Antibody Fv designs against a Streptomyces ricin B lectin domain-containing protein

The target was a ricin B lectin domain-containing protein from Streptomyces, possibly one domain of it: MLIRFATTGGSYVDVTGSGEHSDKNRWNCHGCGDASRSPEQSYLFRIRPDANDHAAACRAIPLT

The starting Fv, numbered sequentially along each chain: VH: QVELVQSGAEVKKPGESLKISCKGSGYTSTDYYIGWVRQAPGKGLEWMGEILLRTGTTEYSPSFQGQVTISADKSISTAYLQWSSLKASDTAMYYCARSGVSSVDIDYWGQGTLVTVSS VL: DIALTQPASVSGSPGQSITISCTGTSSNIGATDDVSWYQQHPGKAPKLMIYEVSKRASGVSNRFSGSKSGNTASLTISGLQAEDEADYYCSSVDLLEESIVFGGGTKLTVL

Folding the sequences together gives this model.
């Protein structure tokens, strides 16, 4: 796990992958189950802001 | 059949605002980044930034951060480049450019919008 | 500013091969295979020729080839033709700037 964003709903978006020198990074939301797609994987400078924007808008609370 | 069509040439005075557009067709626009590239007269290419049409997420070159605003209306497959107060040094050709989803190569370019700023 | 360095001009005769260099840093060309080459004829938009260092874009002649070694990428054009006369730009992802950077451009003249 590279980065974790807190969602508005109180869950997480996790950024995972090969790191700053790779285009093999992605994000997954534990609140709503959404993930990066289009692009599924890319550089952190693309994935990080996309993940952050999702986290700011996601109100979903994960089921326990 | 992929096509990026930009708005027409603009002649402006310093201090005026401007918003130019880039409309994509022939592909699923929400799957792609649209970038903006500046070319001052007789000069080279400069990458300004990009937007992912699906989410409105932007990334700017450090040289252009705070200098322009990139935005989109995904319902009409259109990206925008916008200045709140034009300078004479903003005189340039501006290209919109489609980036690949899994790469950063620019596979399609718009025809360009010439912006001329003079008093 | 992290610009990629290209020669300002190169020239060759029809049928010759020429090479255009593009020198960057360990934060761009040295760090990534997202290195591309664009051809721009006067008054026209740029056209993608080479991506990912050495892959030809669709419809691009096999006379165009790309490579890199260390921090320097190279575009080689074999069998020069009059239509190859244009400006050529390299580009790379830059991981420090978190952006795309272009070279200053090279004017190719076919004599």
């Amino acid at each position: 796990m590279l980065i974790r964003f807190a969602t508005t709903g109180g869950s997480y978006v996790d950024v995972t992958g090969s790191g700053e020198h790779s285009d093999k990074n992605r994000w997954n939301c534990h609140g709503c189950g959404d993930a990066s797609r289009s692009p599924e994987q890319s550089y952190l400078f693309r994935i990080r802001p996309d993940a952050n924007d999702h986290a700011a808008a996601c109100r979903a609370i994960p089921l326990t | 059949q992929v096509e990026l069509v930009q708005s027409g040439a603009e002649v402006k005075k310093p201090g005026e605002s401007l918003k130019i557009s880039c409309k994509g067709s022939g592909y699923t626009s929400t799957d792609y980044y649209i970038g903006w590239v500046r070319q001052a007269p007789g000069k080279g290419l400069e990458w300004m930034g990009e937007i992912l049409l699906r989410t409105g997420t932007t990334e700017y070159s450090p040289s252009f951060q705070g200098q322009v605003t990139i935005s989109a209306d995904k319902s009409i497959s259109t990206a925008y480049l916008q200045w709140s107060s034009l300078k004479a040094s903003d005189t340039a050709m501006y290209y919109c450019a489609r980036s690949g989803v899994s790469s950063v190569d620019i596979d399609y370019w718009g025809q360009g919008t010439l912006v001329t700023v003079s008093s | 500013d992290i610009a990629l360095t290209q020669p300002a001009s190169v020239s060759g005769s029809p049928g010759q091969s020429i090479t255009i260099s593009c020198t960057g840093t360990s934060s761009n060309i040295g760090a990534t295979d997202d290195v591309s080459w664009y051809q721009q004829h006067p008054g026209k938009a740029p056209k993608l020729m080479i991506y990912e260092v050495s892959k030809r874009a669709s419809g691009v002649s096999n006379r165009f080839s790309g490579s890199k070694s260390g921090n320097t990428a190279s575009l080689t054009i074999s069998g020069l033709q009059a239509e190859d006369e244009a400006d050529y730009y390299c580009s790379s992802v830059d991981l420090l700037e978190e952006s795309i950077v272009f070279g200053g451009g090279t004017k190719l003249t076919v004599l």

All structures and outcomes were computed predictions, and none was measured.

The first design made the changes L:Thr32Phe/L:Leu95Gln (H: and L: mark the binder's heavy and light chains; target residues have no prefix). L:Thr32 in CDR-L1 had hydrogen-bonded to Tyr43, and L:Leu95 in CDR-L3 had touched His21 and Tyr43. The variant was predicted to associate less readily than the start, which remained the running best. The phenylalanine met Glu20, His21 and Tyr43, while the glutamine hydrogen-bonded to His21. Each had surrendered an interaction with Tyr43, a possible cause.

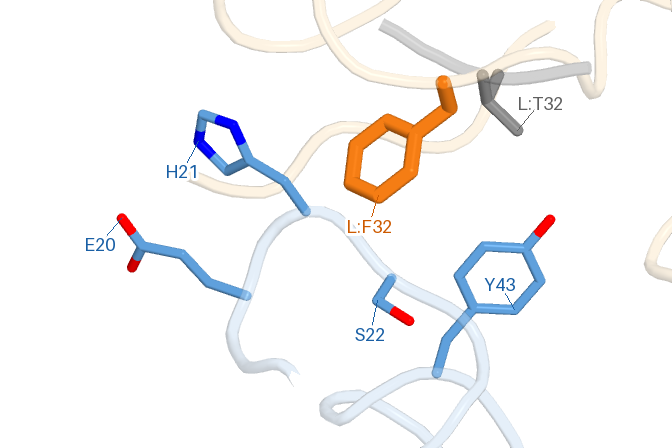
L:Thr32Phe, old side chain gray and new orange, with target Glu20, His21, Ser22 and Tyr43 in blue. The close-ups each come from a single predicted structure, whose polar contacts are dashed; the text goes by what most predictions agree on, which may be fewer bonds.

Next came H:Tyr33Asp/L:Glu98Tyr. H:Tyr33 in CDR-H1 had rested against Pro39 and Arg46; L:Glu98 in CDR-L3 had touched Phe45 and formed a salt bridge with Arg48. Predicted affinity was down. The pose shifted, L:Tyr98 kept only Phe45, and H:Asp33 sat near Asp50, probably replacing aromatic packing with repulsion.

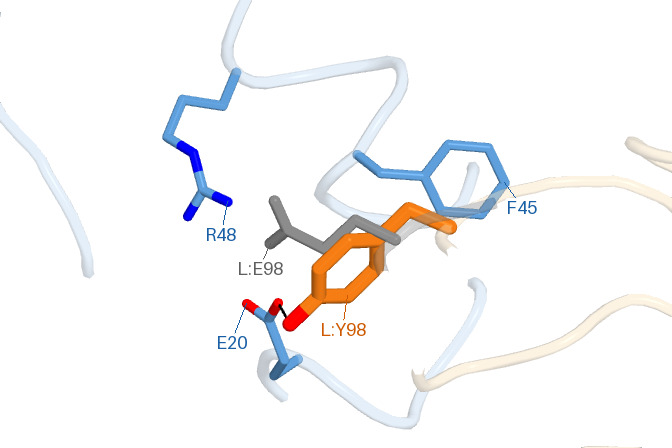
L:Glu98Tyr with target Glu20, Phe45 and Arg48.

H:Gly100Arg/L:Leu95Met changed a CDR-H3 glycine that grazed Arg46 and the leucine against His21 and Tyr43. With these introduced, modelled affinity held about steady, and neither was kept. The arginine found no stable partner, and methionine, also hydrophobic, preserved both leucine contacts.

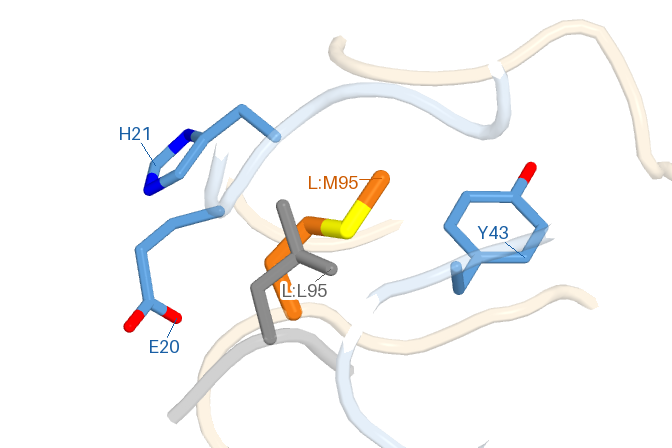
L:Leu95Met with target Glu20, His21 and Tyr43.

H:Ser99Val changed a CDR-H3 residue that only brushed Arg46. The variant was predicted to associate more readily and became the running best. The valine itself hardly reached Arg46, but the H:Gly100 backbone now hydrogen-bonded to that arginine, and H:Glu59 touched it. The branched side chain may have helped indirectly by shaping the loop.

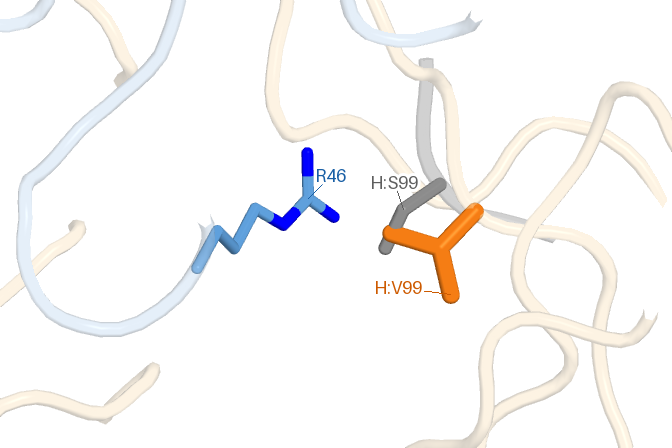
H:Ser99Val with target Arg46.

In H:Glu59Leu/H:Val101Phe, the CDR-H2 glutamate had lain against Phe45 and Arg46, and the CDR-H3 valine against Ser38 and Pro39. Computed affinity was up, and both changes were carried forward. Leucine kept the same partners, plausibly suiting the Phe45 ring better than a charge did. H:Phe101 contacted Arg37, Glu40, Gln41, Ser42 and Ile47, and its backbone hydrogen-bonded to Ser42 and Arg46. Either change could have supplied the gain.

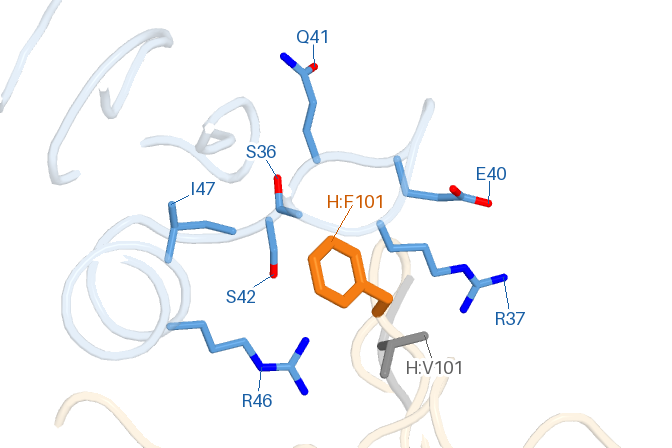
H:Val101Phe with target Arg37, Glu40, Gln41, Ser42, Arg46 and Ile47.

H:Tyr33Ala/L:Asp34Phe replaced the tyrosine on Arg46 and a CDR-L1 aspartate that hydrogen-bonded to Tyr43 near the like-charged Asp23. With this pair, predicted affinity fell sharply. Alanine made no lasting contact, and H:Leu59 left Phe45. The phenylalanine touched Asp23 and Tyr43 without the hydrogen bond. These losses apparently outweighed any relief from repulsion.

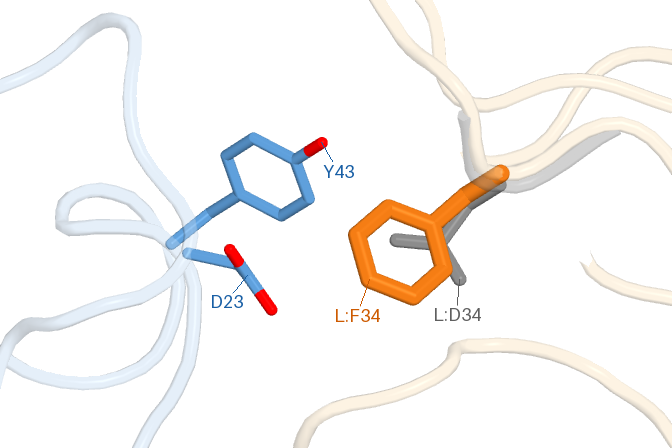
L:Asp34Phe with target Asp23 and Tyr43.

H:Phe101His/L:Asp34Tyr changed that same aspartate and the phenylalanine lying along the target's Arg37 to Ser42 stretch. The variant was expected to associate less readily than the running best. L:Tyr34 hydrogen-bonded to Asp23 instead of Tyr43, and the histidine merely skimmed Pro39. Losing the phenylalanine's broad contact was a likely cost.

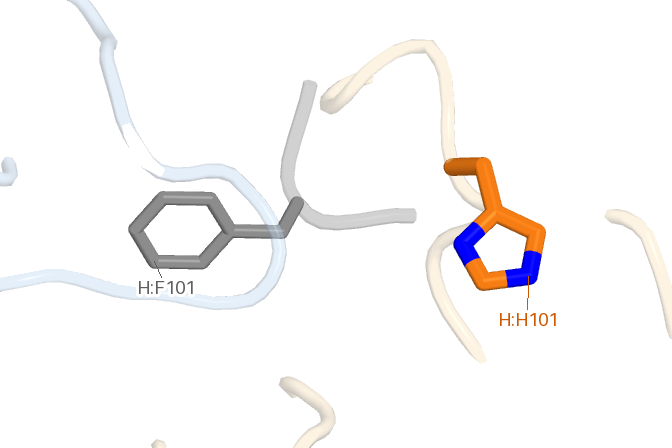
H:Phe101His, with the old binder laid onto the new pose.

H:Thr55Ser/L:Thr32Leu replaced a CDR-H2 threonine that touched and hydrogen-bonded to Asp50, and the threonine bonded to Tyr43. Predicted affinity was up, making this the running best. Serine kept the Asp50 bond with less bulk, and leucine lay against Tyr43. Hydrophobic contact with that ring may have helped, although neither change was isolated and phenylalanine at L:32 had been part of a losing pair.

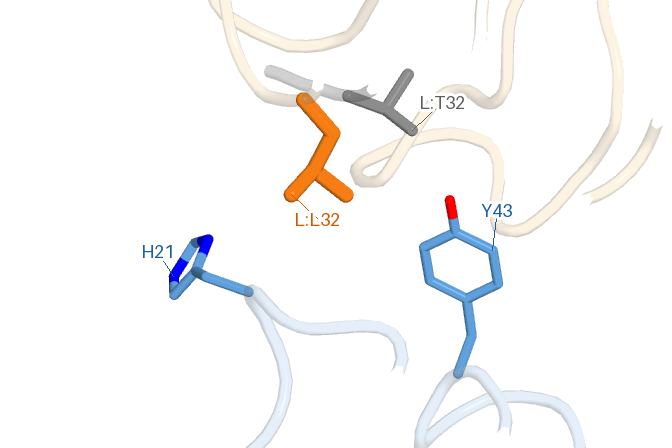
L:Thr32Leu with target His21 and Tyr43.

H:Tyr33Asp/L:Leu95Asp changed the residues resting on Arg46 and His21, respectively. With both aspartates in place, modelled affinity dropped steeply. H:Asp33 formed a salt bridge with Arg46 and L:Asp95 hydrogen-bonded to His21, while L:Glu98 now lay near Glu20. The new polar bonds probably could not repay the lost packing and the cost of pulling charges out of water.

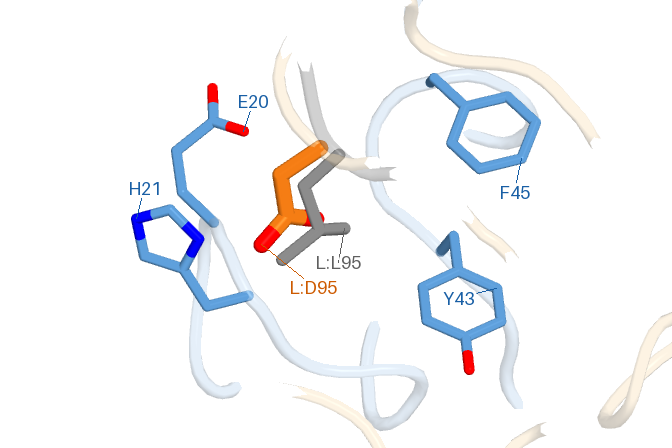
L:Leu95Asp with target Glu20, His21, Tyr43 and Phe45.

H:Thr57Glu altered a CDR-H2 residue that touched Pro49 and hydrogen-bonded to Asp50 and Asp53, on the target's helical surface. The variant was predicted to associate less readily. Glutamate kept the packing but lost both bonds, and the two aspartates presumably repelled it.

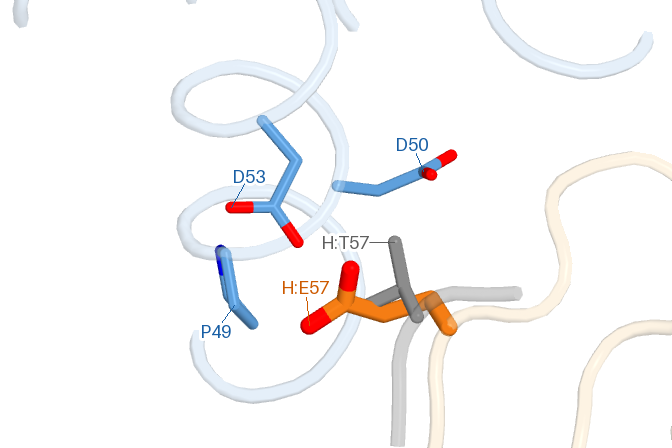
H:Thr57Glu with target Pro49, Asp50 and Asp53.

L:Glu98Met replaced the glutamate that touched Phe45 and paired with Arg48. Computed affinity was essentially flat, so the running best stood. Methionine retained only the Phe45 contact, suggesting that the salt bridge offered little net benefit.

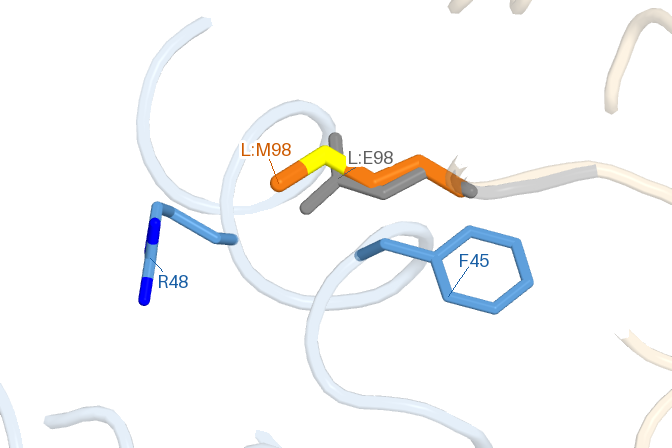
L:Glu98Met with target Phe45 and Arg48.

H:Val104Tyr/L:Glu98Leu changed a CDR-H3 valine on Tyr43 along with the same glutamate. With these introduced, predicted affinity held roughly level, and neither was adopted. The tyrosine reached Tyr43 and Phe45 and hydrogen-bonded to Arg46, while leucine kept Phe45 without the salt bridge. The added contacts brought no evident gain.

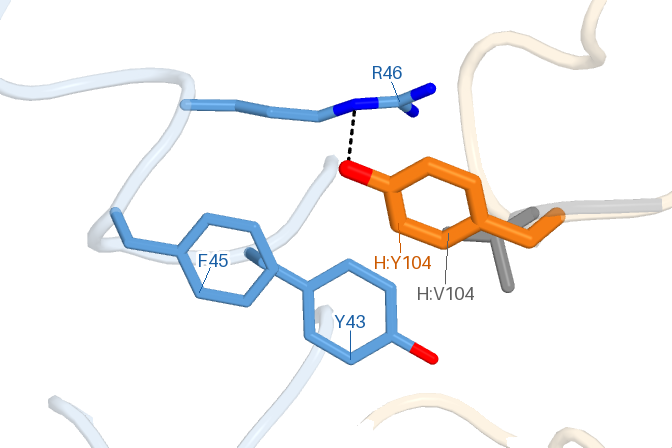
H:Val104Tyr with target Tyr43, Phe45 and Arg46.

In H:Ser102Leu/H:Val104Thr, the CDR-H3 serine had hydrogen-bonded to the Gln41 backbone, and the valine had touched Tyr43. The variant was expected to associate less readily. Both new residues made only glancing contact, and H:Arg54 lost its salt bridge to target Asp34, suggesting a loosening that spread beyond CDR-H3.

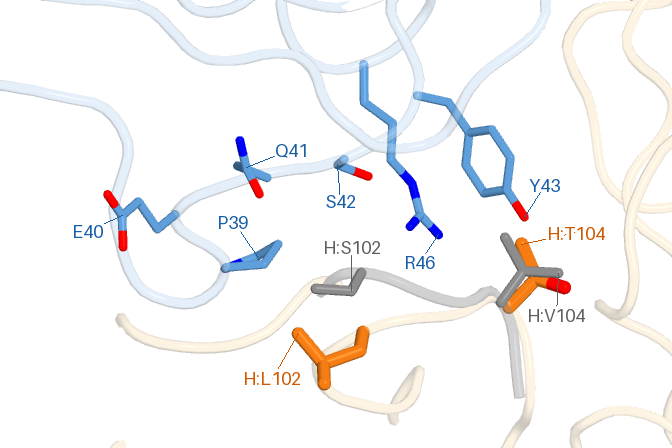
H:Ser102Leu/H:Val104Thr with target Gln41, Ser42, Tyr43 and Arg46.

L:Leu95Arg/L:Glu98Ile replaced the leucine on His21 and the glutamate on Phe45 and Arg48. Predicted affinity was far down. Arginine hydrogen-bonded to His21 and isoleucine kept only Phe45. Elsewhere, the backbone bonds from H:Gly100 and H:Phe101 to Arg46 disappeared, as did the bond from L:Asp34 to Tyr43. Since L:98 had tolerated methionine, the arginine was the likelier cause.

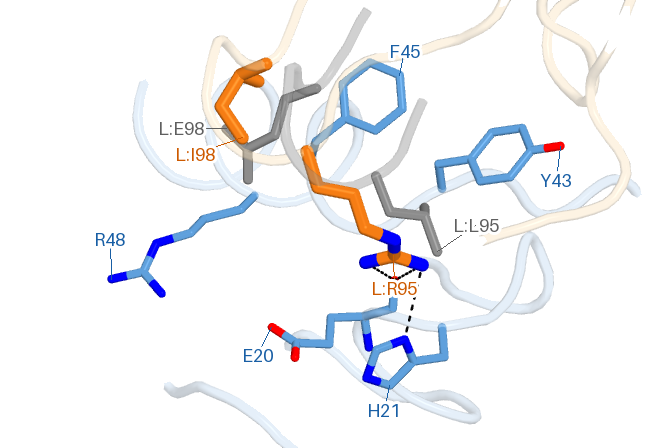
L:Leu95Arg/L:Glu98Ile with target His21, Tyr43, Phe45 and Arg48.

H:Gly100Tyr/H:Ser102Arg changed the residues hydrogen-bonded to Arg46 and the Gln41 backbone, respectively. With both introduced, computed affinity fell greatly. Tyrosine preserved the backbone bond, but arginine lost the Gln41 bond and only brushed the target. That loss may have mattered, though two bulky residues could also have strained the loop.

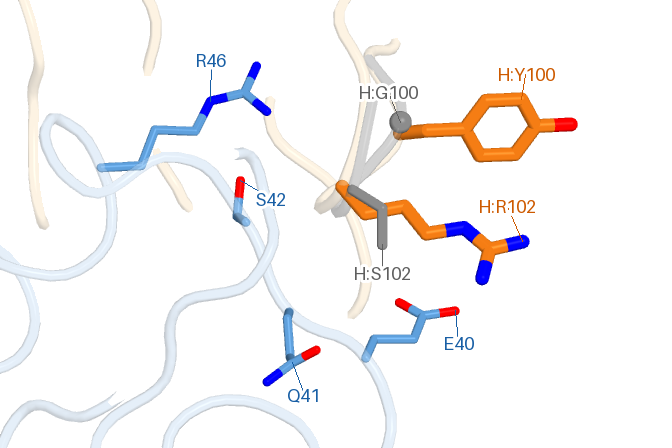
H:Gly100Tyr/H:Ser102Arg with target Glu40, Gln41, Ser42 and Arg46.

H:Thr57Arg/H:Leu59Glu replaced the threonine bonded to Asp50 and Asp53 and the leucine on Phe45 and Arg46. The variant was predicted to associate much less readily. Arginine formed a salt bridge with Asp53, but glutamate scarcely reached the target, and L:Glu98 parted from Arg48. Charge pairing apparently could not replace the threonine's bonds and the leucine's packing.

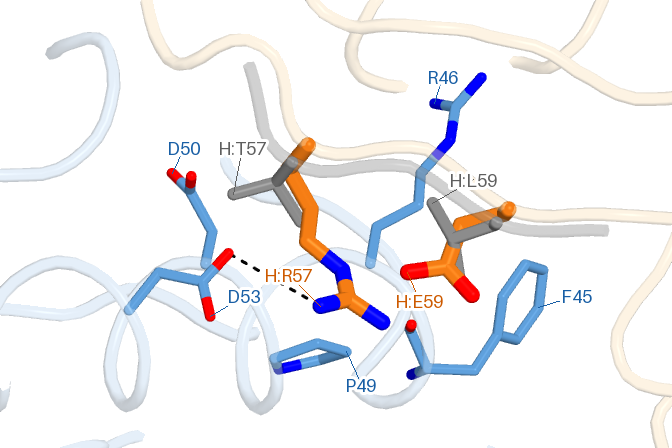
H:Thr57Arg/H:Leu59Glu with target Phe45, Arg46, Pro49, Asp50 and Asp53.

The best design overall carried H:Thr55Ser/H:Glu59Leu/H:Ser99Val/H:Val101Phe/L:Thr32Leu. Its interface was confidently modelled, and it was predicted to bind far better than the start.

Its sequence: VH: QVELVQSGAEVKKPGESLKISCKGSGYTSTDYYIGWVRQAPGKGLEWMGEILLRSGTTLYSPSFQGQVTISADKSISTAYLQWSSLKASDTAMYYCARVGFSSVDIDYWGQGTLVTVSS VL: DIALTQPASVSGSPGQSITISCTGTSSNIGALDDVSWYQQHPGKAPKLMIYEVSKRASGVSNRFSGSKSGNTASLTISGLQAEDEADYYCSSVDLLEESIVFGGGTKLTVL

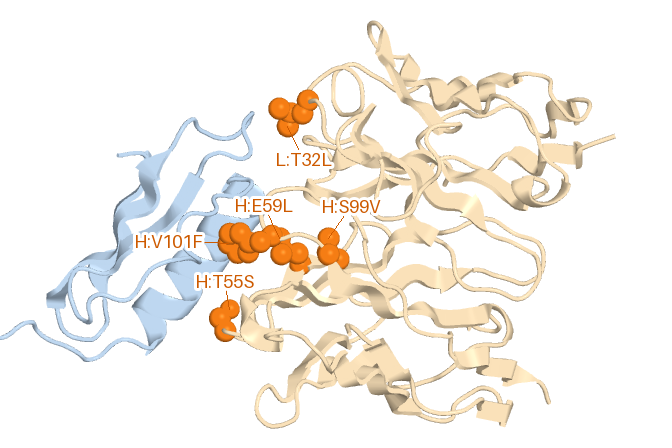
The final complex, target pale blue and binder pale orange, with side chains that differ from the start as orange spheres.

The predictions favored a binder that surrounded Arg46 with the H:Tyr33 ring, a salt bridge from H:Glu50 and CDR-H3 backbone bonds, apparently aided by H:Val99, the only gain traced to a single change. Along the Arg37 to Ser42 stretch, they favored aromatic H:Phe101 and small, polar H:Ser102. Around His21, Tyr43 and Phe45, they preferred aliphatic side chains at L:32, L:95 and H:59, with L:Asp34 bonding to Tyr43. Facing Asp50 and Asp53, they preferred small hydroxyl residues at H:55 and H:57. L:98 tolerated losing its charge.

Mostly on the evidence of paired changes, the predictions disfavored removing the H:33 ring, enlarging H:102, placing aromatics at L:34, making L:95 polar, or putting a charge at H:57 or H:59, even where a new hydrogen bond or salt bridge formed.